This walk-through follows a minibinder of 67 residues designed against an EAL domain-containing protein from the bacterium Sharpea. EAL domains are best known for breaking down the bacterial messenger cyclic di-GMP. All the structures and binding verdicts here are computed from a model of the interface; none is measured.

Target sequence: MISSGEFTSILEKRGKIRKLDGYVFEEVCKMEMKLLEEGHALPISVNLSCVSVYDDNVADAYDDMAMKCGNIIKYLPIEITENAAVSDMKIHKLAQKLTKYGFVLHMDDFGAVFLLLRH

Starting design: MSKVIELIEKLQKLIETFKSKRVQELFYSLLIKMMESFQKYGASQETMEAQLKYFIKIAEIAKEEFD

Folding the sequences together gives this model.
Amino acid sequence: MISSGEFTSILEKRGKIRKLDGYVFEEVCKMEMKLLEEGHALPISVNLSCVSVYDDNVADAYDDMAMKCGNIIKYLPIEITENAAVSDMKIHKLAQKLTKYGFVLHMDDFGAVFLLLRH
Amino acid sequence: MSKVIELIEKLQKLIETFKSKRVQELFYSLLIKMMESFQKYGASQETMEAQLKYFIKIAEIAKEEFD
């Protein structure tokens, strides 16, 4: 859907929005793309911190990366810890977004129960 | 074997140069996840070297931009 040239251009337009967590996620995504081409890609879990969820710019970066990751999304499972998922609607909304984009989410069973019991 | 160990040591030394403990912890956590994946999927030495070399590049750039 999106070419590598368009991918590079979009990254340049969003280059002013850099937080450490966003930088690490973006660079690990680039690493997986490169290593997949070379036959050296392995799934590597990336921790999603609560600090990242309160930064809307990081969430926007995840949206853009999801649109470009395509077939490497499965190589980037995202771990959401129990304490990150307990009560914050922003975390819930982000998890829904990431799932819709095709990311595999690893949440504690305890956190998943909390989300279900919210109602 | 020895090349994988050399790359891990190089990466650990680089991580130790970060001023922020938060940044050190972030990169150590990622290194741990990478090593867990190496064991889980039985990574070849060539794969481990490629992953570690790329991770070192990521850490080097992060030091320039966030440290």
């Amino acid at each position: 859907m999106i070419s590598s040239g368009e991918f590079t251009s979009i990254l340049e337009k969003r280059g002013k929005i850099r937080k450490l967590d966003g930088y690490v996620f973006e660079e690990v995504c680039k690493m997986e793309m490169k290593l997949l081409e070379e036959g050296h890609a392995l799934p590597i879990s990336v921790n999603l911190s609560c600090v990242s969820v309160y930064d809307d710019n990081v969430a926007d970066a995840y949206d853009d990366m999801a649109m470009k990751c395509g077939n490497i999304i499965k190589y980037l499972p995202i771990e959401i810890t129990e304490n990150a998922a307990v009560s914050d609607m922003k975390i819930h909304k982000l998890a829904q977004k990431l799932t819709k984009y095709g990311f595999v989410l690893h949440m504690d069973d305890f956190g998943a129960v909390f989300l279900l019991l919210r109602h | 074997m020895s090349k994988v160990i050399e790359l891990i040591e190089k990466l650990q030394k680089l991580i130790e140069t970060f001023k922020s403990k938060r940044v050190q912890e972030l990169f150590y956590s990622l290194l741990i996840k990478m090593m867990e994946s190496f064991q889980k999927y039985g990574a070849s030495q060539e794969t481990m070297e490629a992953q570690l070399k790329y991770f070192i590049k990521i850490a080097e750039i992060a030091k320039e931009e966030f440290d």

The binder is a bundle of three helices, and its second and third helices lie against the target. They cover a long helical stretch of the target, roughly Lys13 to Glu38, and the loop after it, His40 to Asn47. At one end, binder Phe66 packs on target Lys19, Leu20 and Tyr23, while binder Ile58, Ile61 and Ala62 also meet Tyr23. In the middle, binder Leu26 packs on target Leu20 and Val24, and binder Tyr54 on Met31 and Lys34. At the other end, binder Phe38, Tyr41 and Thr47 gather around target Leu42. Charged pairs sit at the edges: binder Arg22 with target Asp21, and binder Lys33 with target Glu79.

Each mutant below is built on the best design so far, called the current lead. Before reading each verdict, try to guess it.

## Mutant 1: positions 50 and 51

Two neighbors on helix 3 change: alanine 50 to serine and glutamine 51 to isoleucine. Ala50 packs on target His40. Gln51 packs on target Leu35, and its side chain hydrogen-bonds to the backbone of His40. Effect of the pair on predicted affinity: beneficial. Both mutations carry forward. Ser50 now hydrogen-bonds to target Glu38, and Ile51 packs on target Leu35, Leu42 and Ile44. Probably a greasy side chain suits those three nonpolar residues better than an amide does, though the pair can't be separated here.

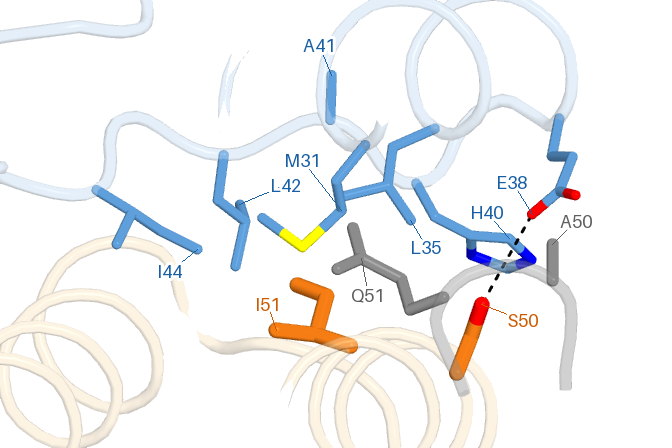
Alanine 50 to serine and glutamine 51 to isoleucine, with the old side chains in gray, the new ones in orange and target residues, including Leu35, Glu38, Leu42 and Ile44, in blue. Only one of the repeated predictions is pictured each time, with dashes for its possible hydrogen bonds; only those that persist from model to model count as bonds in the text.

## Mutant 2: position 58

Isoleucine 58 to tryptophan is a single mutation on helix 3. Ile58 packs on target Tyr23 and Glu27, and its backbone hydrogen-bonds to Tyr23. Introduce the tryptophan and what you get is no shift in predicted binding, so the current lead stays. Trp58 reaches further, packing on target Tyr23, Val24, Glu27 and Val28, and it keeps a hydrogen bond to Tyr23. Binder Ile61, however, loses its packing on Tyr23, which may offset the gain.

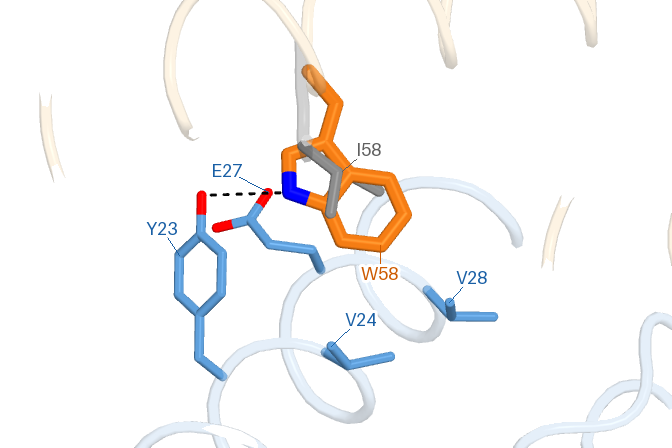
Isoleucine 58 to tryptophan, with target Tyr23, Val24, Glu27 and Val28.

## Mutant 3: positions 31, 57, 58 and 62

Four mutations arrive together: leucine 31 to lysine, lysine 57 to arginine, isoleucine 58 to leucine and alanine 62 to glutamine. Leu31 has no steady target contact, and Lys57 and Ala62 only graze the target. Ile58 holds Tyr23 and Glu27 as before. The predicted binding call for the set: weakened relative to the current lead, which is kept. Leu58 still packs on target Tyr23 and Glu27 but its backbone hydrogen bond is gone. Gln62 packs on Tyr23, while binder Phe66 loses Lys19 and Leu20. Those losses are a likely cause, but no single mutation can be blamed.

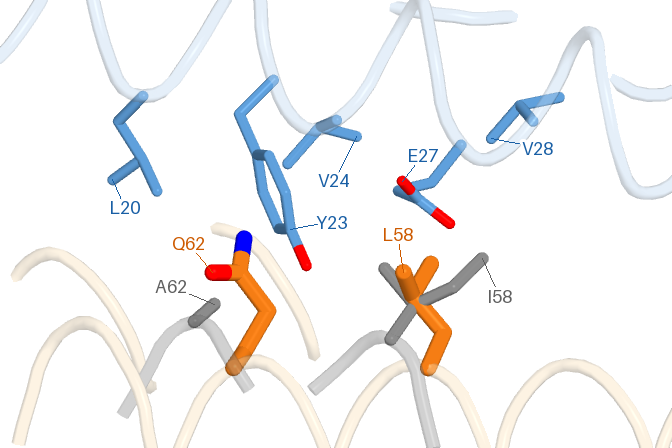
Isoleucine 58 to leucine and alanine 62 to glutamine, with target residues including Leu20, Tyr23 and Glu27.

## Mutant 4: positions 25 and 66

Glutamate 25 becomes glutamine, and phenylalanine 66 becomes glutamate. Glu25 has no steady target contact; Phe66 packs on target Lys19, Leu20 and Tyr23. I'd call this pair a predicted loser for binding the target, and neither mutation is kept. Gln25 still touches nothing steadily, and Glu66 loses all of Phe66's contacts. The likely reason is that a charged side chain can't replace an aromatic ring against Leu20 and Tyr23, even with lysines nearby.

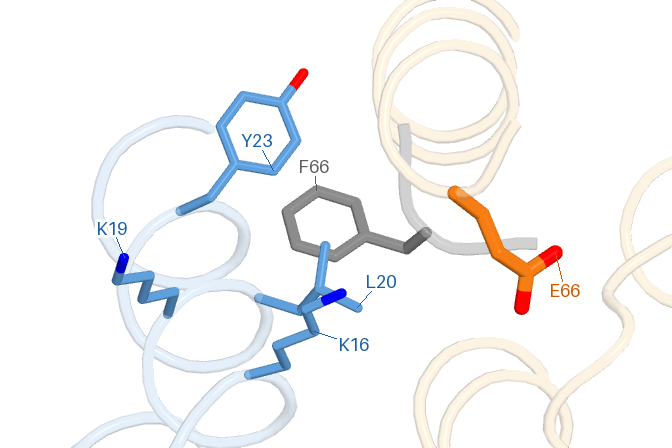
Phenylalanine 66 to glutamate, with target Lys16, Lys19, Leu20 and Tyr23.

## Mutant 5: positions 38 and 66

Phenylalanine 38 to asparagine joins phenylalanine 66 to glutamine. Phe38 packs on target Leu42, and Phe66 sits on Lys19, Leu20 and Tyr23. The binder is changed at both ends of its interface, and what follows for predicted binding is a large impairment. The current lead stands. Asn38 merely brushes Leu42, and Gln66 has only a glancing touch on target Lys16. Two aromatic contacts give way to small or polar side chains, which plausibly explains the drop, though their shares are unknown.

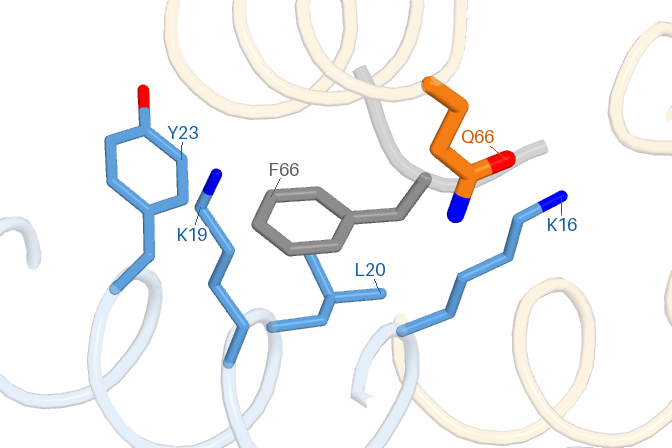
Phenylalanine 66 to glutamine, with target Lys16, Lys19, Leu20 and Tyr23.

## Mutant 6: position 31

Leucine 31 to alanine stands alone. Leu31 is on helix 2 but makes no steady contact with the target. Effect on predicted affinity: none expected, and the current lead is unchanged. Ala31 makes no steady contact either. With nothing gained or lost at the interface, a flat result is what you'd anticipate.

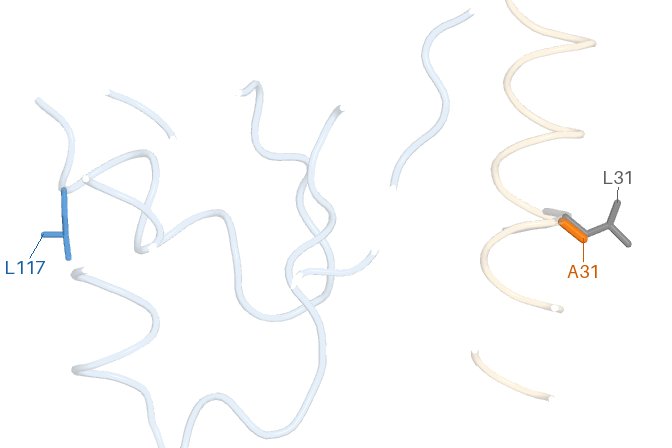
Leucine 31 to alanine, with target Leu117.

## Mutant 7: positions 28 and 54

Tyrosine 28 to glutamine is paired with tyrosine 54 to lysine. Tyr28 has no steady target contact, while Tyr54 packs on target Met31, Lys34 and Leu35. Introduce both and what you get is no shift in predicted binding; neither is adopted. Lys54 keeps its packing on Met31 and Lys34, loses Leu35, and forms a salt bridge with target Glu38. The new charge pair may make up for the lost ring.

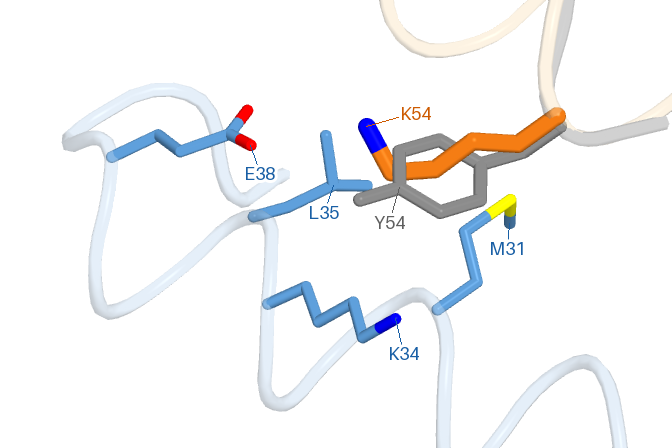
Tyrosine 54 to lysine, with target Met31, Lys34, Leu35 and Glu38.

## Mutant 8: positions 22, 23, 33 and 62

This mutant combines arginine 22 to tyrosine, valine 23 to glutamate, lysine 33 to arginine and alanine 62 to phenylalanine. In the current lead, Arg22 packs on target Ile17 and Val23 on Leu20. Lys33 packs on Ser45 and forms salt bridges with Glu79 and Asp108, while Ala62 just grazes Leu20 and Tyr23. The predicted binding call: unchanged relative to the current lead, which remains. Tyr22 adds Leu20 and a hydrogen bond to Asp21, and Phe62 packs on Leu20 and Tyr23. Against that, Glu23 nearly loses Leu20, and Arg33 keeps its packing but not the salt bridges. Gains and losses may simply cancel.

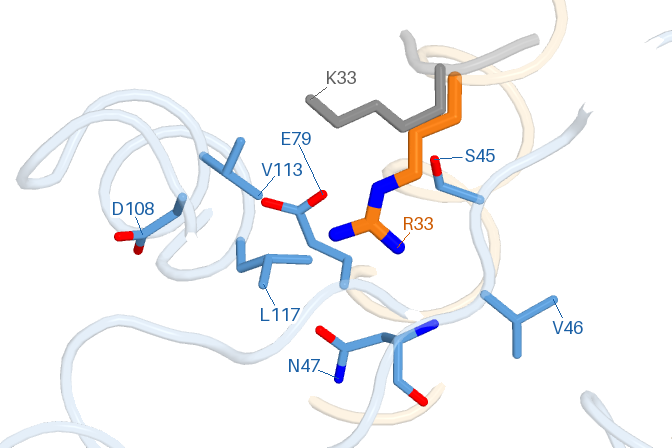
Lysine 33 to arginine, with target residues including Ser45, Asn47, Glu79 and Asp108.

## Mutant 9: positions 43 and 61

Alanine 43 to leucine, in a loop, comes with isoleucine 61 to phenylalanine on helix 3. Ala43 only skims target Leu42; Ile61 packs on target Tyr23. I'd call the pair a heavy predicted loser for binding the target, so the current lead holds. The model can't place this mutant reliably on the target, so there are no new contacts to interpret. Extra bulk at one or both positions may fit poorly, but that is only a guess.

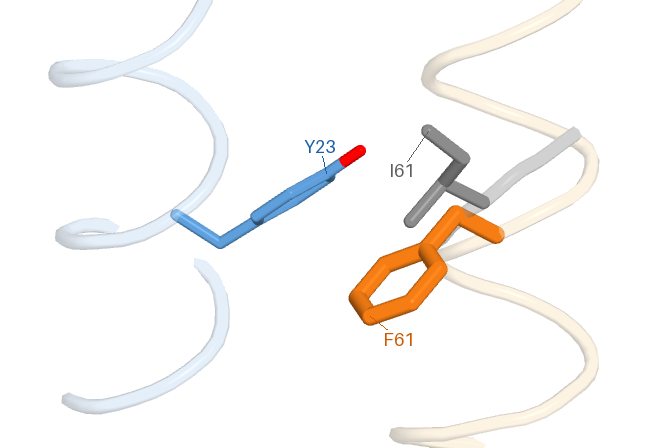
Isoleucine 61 to phenylalanine, with target Tyr23.

## Mutant 10: positions 55 and 62

Phenylalanine 55 becomes asparagine and alanine 62 becomes glutamate. Phe55 packs on target Val28 and Met31, while Ala62 lightly touches Leu20 and Tyr23. The binder is changed by both, and what follows for predicted binding is impairment. Neither goes forward. Asn55 hardly reaches Met31, and Glu62 hydrogen-bonds to Tyr23. The whole binder also shifts, and Ile58 and Ile61 lose their contacts with Tyr23. Losing a large nonpolar ring beside Val28 and Met31 is a plausible cause.

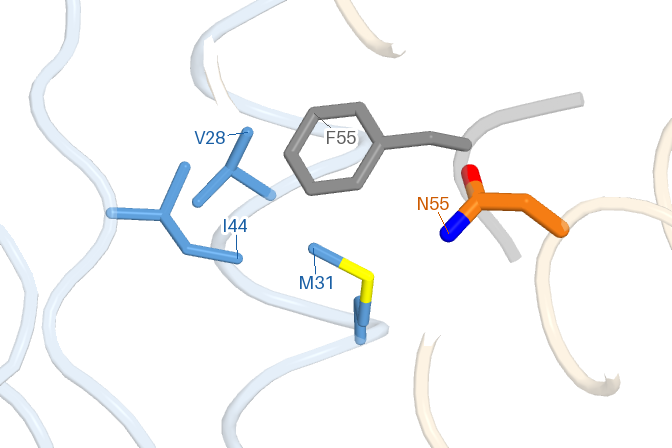
Phenylalanine 55 to asparagine, with target Val28, Met31 and Ile44.

## Mutant 11: positions 23 and 27

On helix 2, valine 23 goes to alanine and phenylalanine 27 to methionine. Val23 packs on target Leu20; Phe27 makes only slight contact with Leu20 and Val24. Effect of the two on predicted affinity: none expected, and the current lead stays in place. Ala23 almost lets go of Leu20, but Met27 now packs on it. One nonpolar contact seems to stand in for the other.

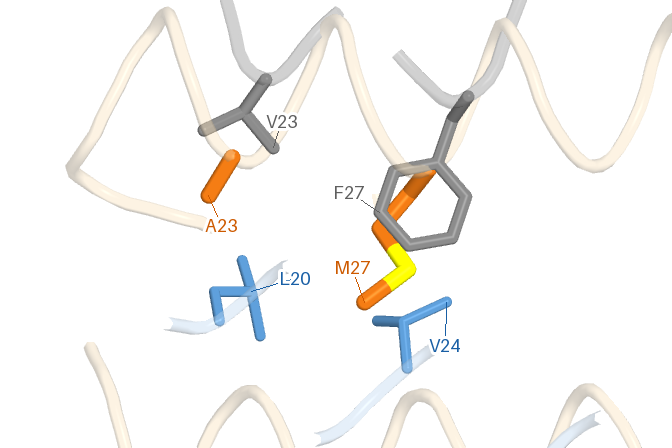
Valine 23 to alanine and phenylalanine 27 to methionine, with target Leu20 and Val24.

## Mutant 12: positions 22 and 33

Arginine 22 to lysine is combined with lysine 33 to glutamate. Arg22 packs on target Ile17. Lys33 packs on Ser45 and Glu79 and pairs its charge with Glu79 and Asp108. Introduce these two and what you get is a steep decline in predicted binding; both are dropped. No dependable placement comes out of the model, so the new contacts are unknown. A likely contributor is repulsion, since Glu33 would bring negative charge toward two target acids.

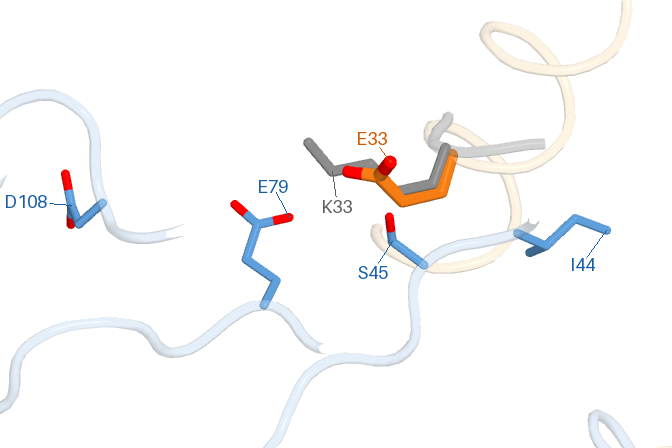
Lysine 33 to glutamate, with target Ile44, Ser45, Glu79 and Asp108.

## Mutant 13: positions 25 and 31

Glutamate 25 to aspartate joins leucine 31 to tyrosine. Neither original residue has a steady target contact. The predicted binding call for the pair: unchanged relative to the current lead, which is retained. Asp25 and Tyr31 make no steady contact either. Elsewhere, Arg22 regains a salt bridge with target Asp21 and Phe27 packs on Val24, yet the verdict doesn't move. The contacts don't say why.

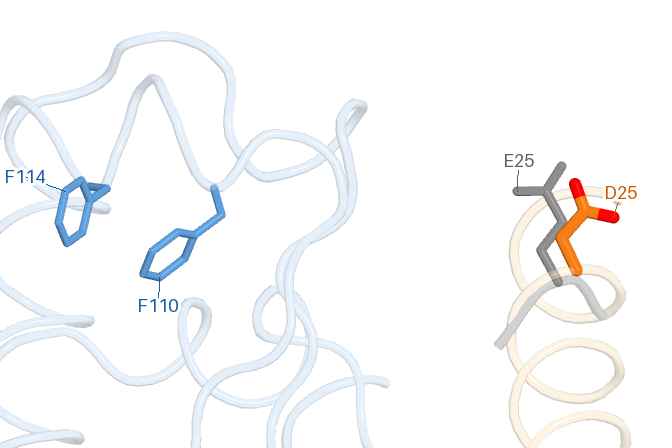
Glutamate 25 to aspartate, with target Phe110 and Phe114.

## Mutant 14: positions 21, 54, 61 and 66

Lysine 21 to glutamate, tyrosine 54 to arginine, isoleucine 61 to leucine and phenylalanine 66 to arginine come as a set. Lys21 has no steady target contact. Tyr54 packs on target Met31, Lys34 and Leu35, Ile61 on Tyr23, and Phe66 on Lys19, Leu20 and Tyr23. I'd call the set a predicted loser for binding the target; none of it is kept. Arg54 holds its packing and adds a salt bridge with Glu38. But Leu61 scarcely meets Tyr23, Arg66 keeps only Leu20, and Ile58 stops packing on Tyr23. Lost nonpolar packing around Tyr23 probably outweighs the added charge pair.

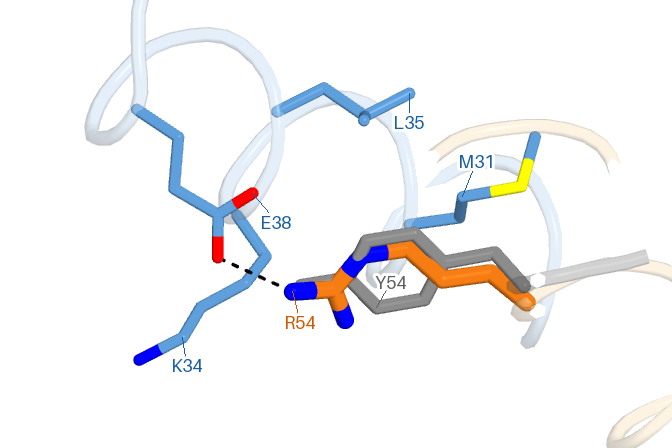
Tyrosine 54 to arginine, with target Met31, Lys34, Leu35 and Glu38.

## Mutant 15: positions 46 and 50

Glutamate 46 to glutamine accompanies serine 50 to alanine, which restores the starting residue at 50. Glu46 makes slight contact with target His40, and Ser50 hydrogen-bonds to Glu38. The binder is changed by this pair, and what follows for predicted binding is no net effect. The current lead keeps its serine. Gln46 behaves like Glu46, while Ala50 trades the hydrogen bond for packing on His40. The two small side chains at 50 seem nearly interchangeable.

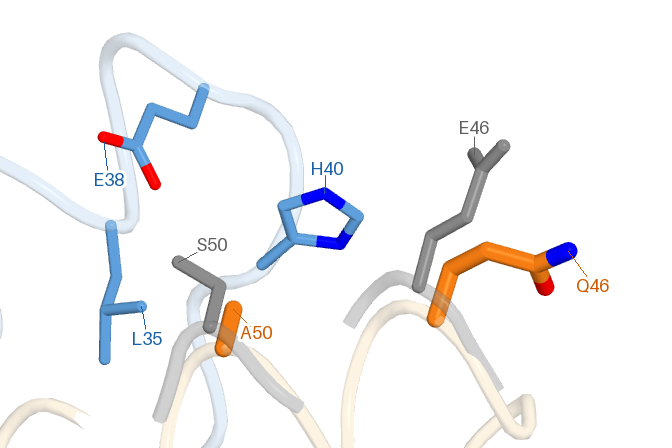
Glutamate 46 to glutamine and serine 50 to alanine, with target Leu35, Glu38 and His40.

## Mutant 16: positions 12, 22, 29 and 31

Four larger nonpolar side chains come in: glutamine 12 to leucine, arginine 22 to phenylalanine, serine 29 to phenylalanine and leucine 31 to phenylalanine. Gln12 and Leu31 have no steady target contact, Arg22 packs on target Ile17, and Ser29 hydrogen-bonds to Asn47. Effect on predicted affinity: none expected, so the current lead continues. Phe22 packs on Ile17 and Leu20, and Phe29 on Asn47, Glu79 and Phe110. Leu12 and Phe31 still touch nothing steadily. Phe29's neighbors are partly polar, which may limit what its ring is worth.

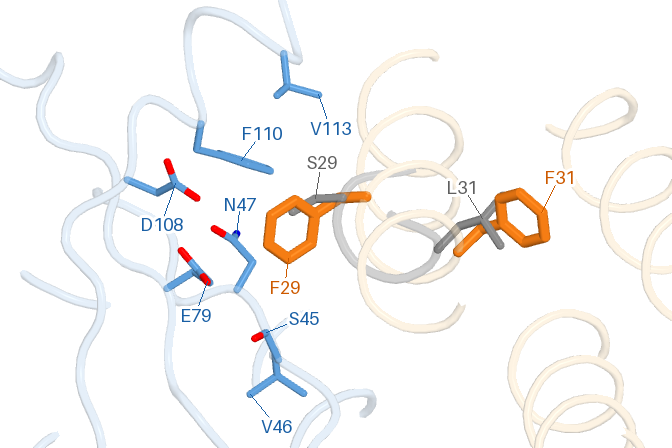
Serine 29 to phenylalanine and leucine 31 to phenylalanine, with target residues including Asn47, Glu79 and Phe110.

## Mutant 17: positions 47 and 58

Threonine 47 to histidine pairs with isoleucine 58 to methionine. Thr47 hydrogen-bonds to target His40 and packs on His40 and Leu42. Ile58 packs on Tyr23 and Glu27, with its backbone hydrogen-bonded to Tyr23. Introduce both and what you get is a decline in predicted binding, and neither is carried on. His47 keeps its hydrogen bond but loses Leu42, which Ile51 loses too. Met58 adds Val24 but gives up the backbone hydrogen bond. Weaker nonpolar packing at Leu42 may be part of the cause.

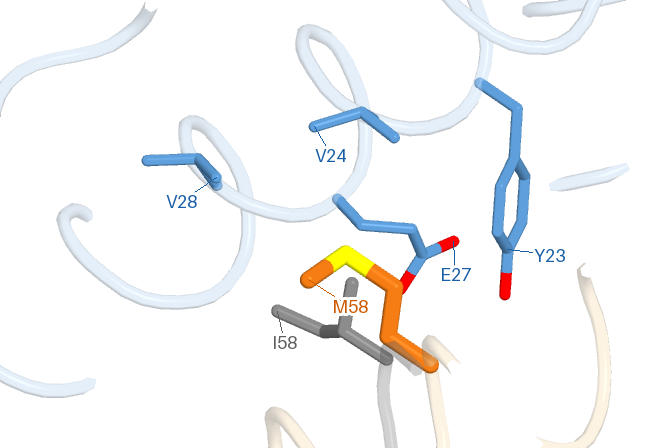
Isoleucine 58 to methionine, with target Tyr23, Val24, Glu27 and Val28.

## Mutant 18: position 33

Lysine 33 to asparagine is a lone mutation on helix 2. Lys33 packs on target Ser45 and Glu79 and forms salt bridges with Glu79 and Asp108. The predicted binding call: improved relative to the current lead. Asn33 is carried forward, and here the credit is its own. Its side chain hydrogen-bonds to the backbone of Ser45 and to Asn47, and it still packs on Ser45. The salt bridges are gone. A short, polar, uncharged side chain appears to suit this polar stretch of loop better than a long charged one.

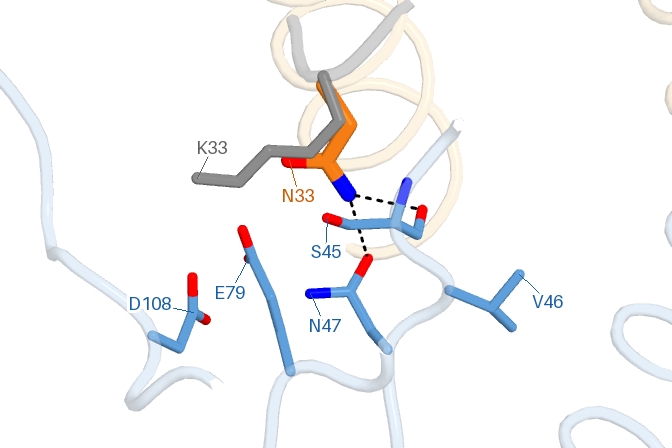
Lysine 33 to asparagine, with target residues including Ser45, Asn47, Glu79 and Asp108.

## Mutant 19: positions 20, 22, 49 and 65

Serine 20 to aspartate, arginine 22 to aspartate, glutamate 49 to isoleucine and glutamate 65 to lysine arrive together. Only Arg22 has a steady target contact, packing on Ile17. I'd call the set a predicted winner for binding the target, and all four are kept. Asp20 forms a salt bridge with target Lys16, and Asp22 forms one with Lys13 while still packing on Ile17. Ile49 touches nothing steadily, and Lys65 barely meets Tyr23. Opposite charges facing the two lysines are the likeliest reason, though the four mutations are not separated.

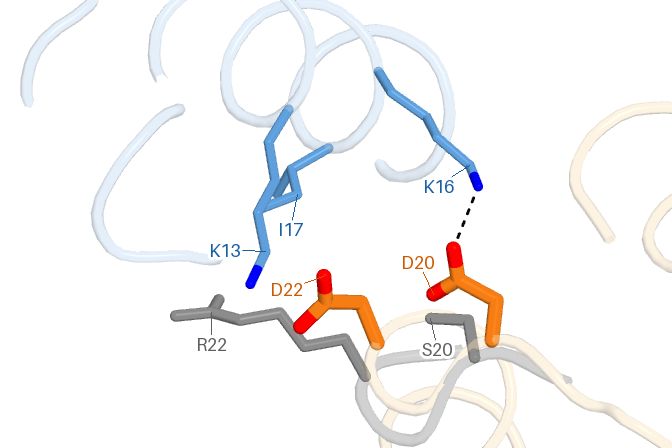
Serine 20 to aspartate and arginine 22 to aspartate, with target Lys13, Lys16 and Ile17.

## The best design

The last mutant is the overall best, and it is predicted to bind far better than the starting design. It carries seven mutations: Asp20, Asp22, Asn33, Ile49, Ser50, Ile51 and Lys65.

Final design: MSKVIELIEKLQKLIETFKDKDVQELFYSLLINMMESFQKYGASQETMISILKYFIKIAEIAKEKFD

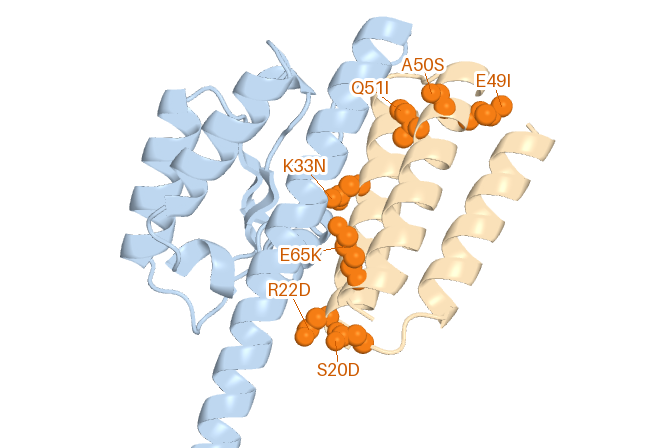
The whole final complex, with the target in pale blue, the binder in pale orange and the side chains that differ from the start as orange spheres.

## What this target wants from a binder

The predictions favor a nonpolar core on helix 3. Around target Leu20 and Tyr23, they favor phenylalanine at 66: glutamate, glutamine and arginine all appear there in weakened mutants, though never alone. Isoleucine serves well at 58 and 61. Tryptophan at 58 is tolerated on its own, while leucine and methionine appear only in weakened combinations. Phenylalanine at 55 and isoleucine at 51 suit the nonpolar patch from Val28 to Ile44, and phenylalanine at 38 looks worth keeping near Leu42.

At the edges, polarity and charge matter more. Asparagine at 33 is the best-supported single choice, matching the loop at Ser45 and Asn47. Glutamate there is a poor bet so close to Glu79 and Asp108, although it was tried only alongside another mutation. Aspartates at 20 and 22 are favored opposite Lys16 and Lys13, again as part of a set. Position 50 accepts a small side chain, and 54 seems to accept tyrosine or lysine. Position 31 has no steady contact, and changing it alone to alanine does nothing, so it offers little to gain.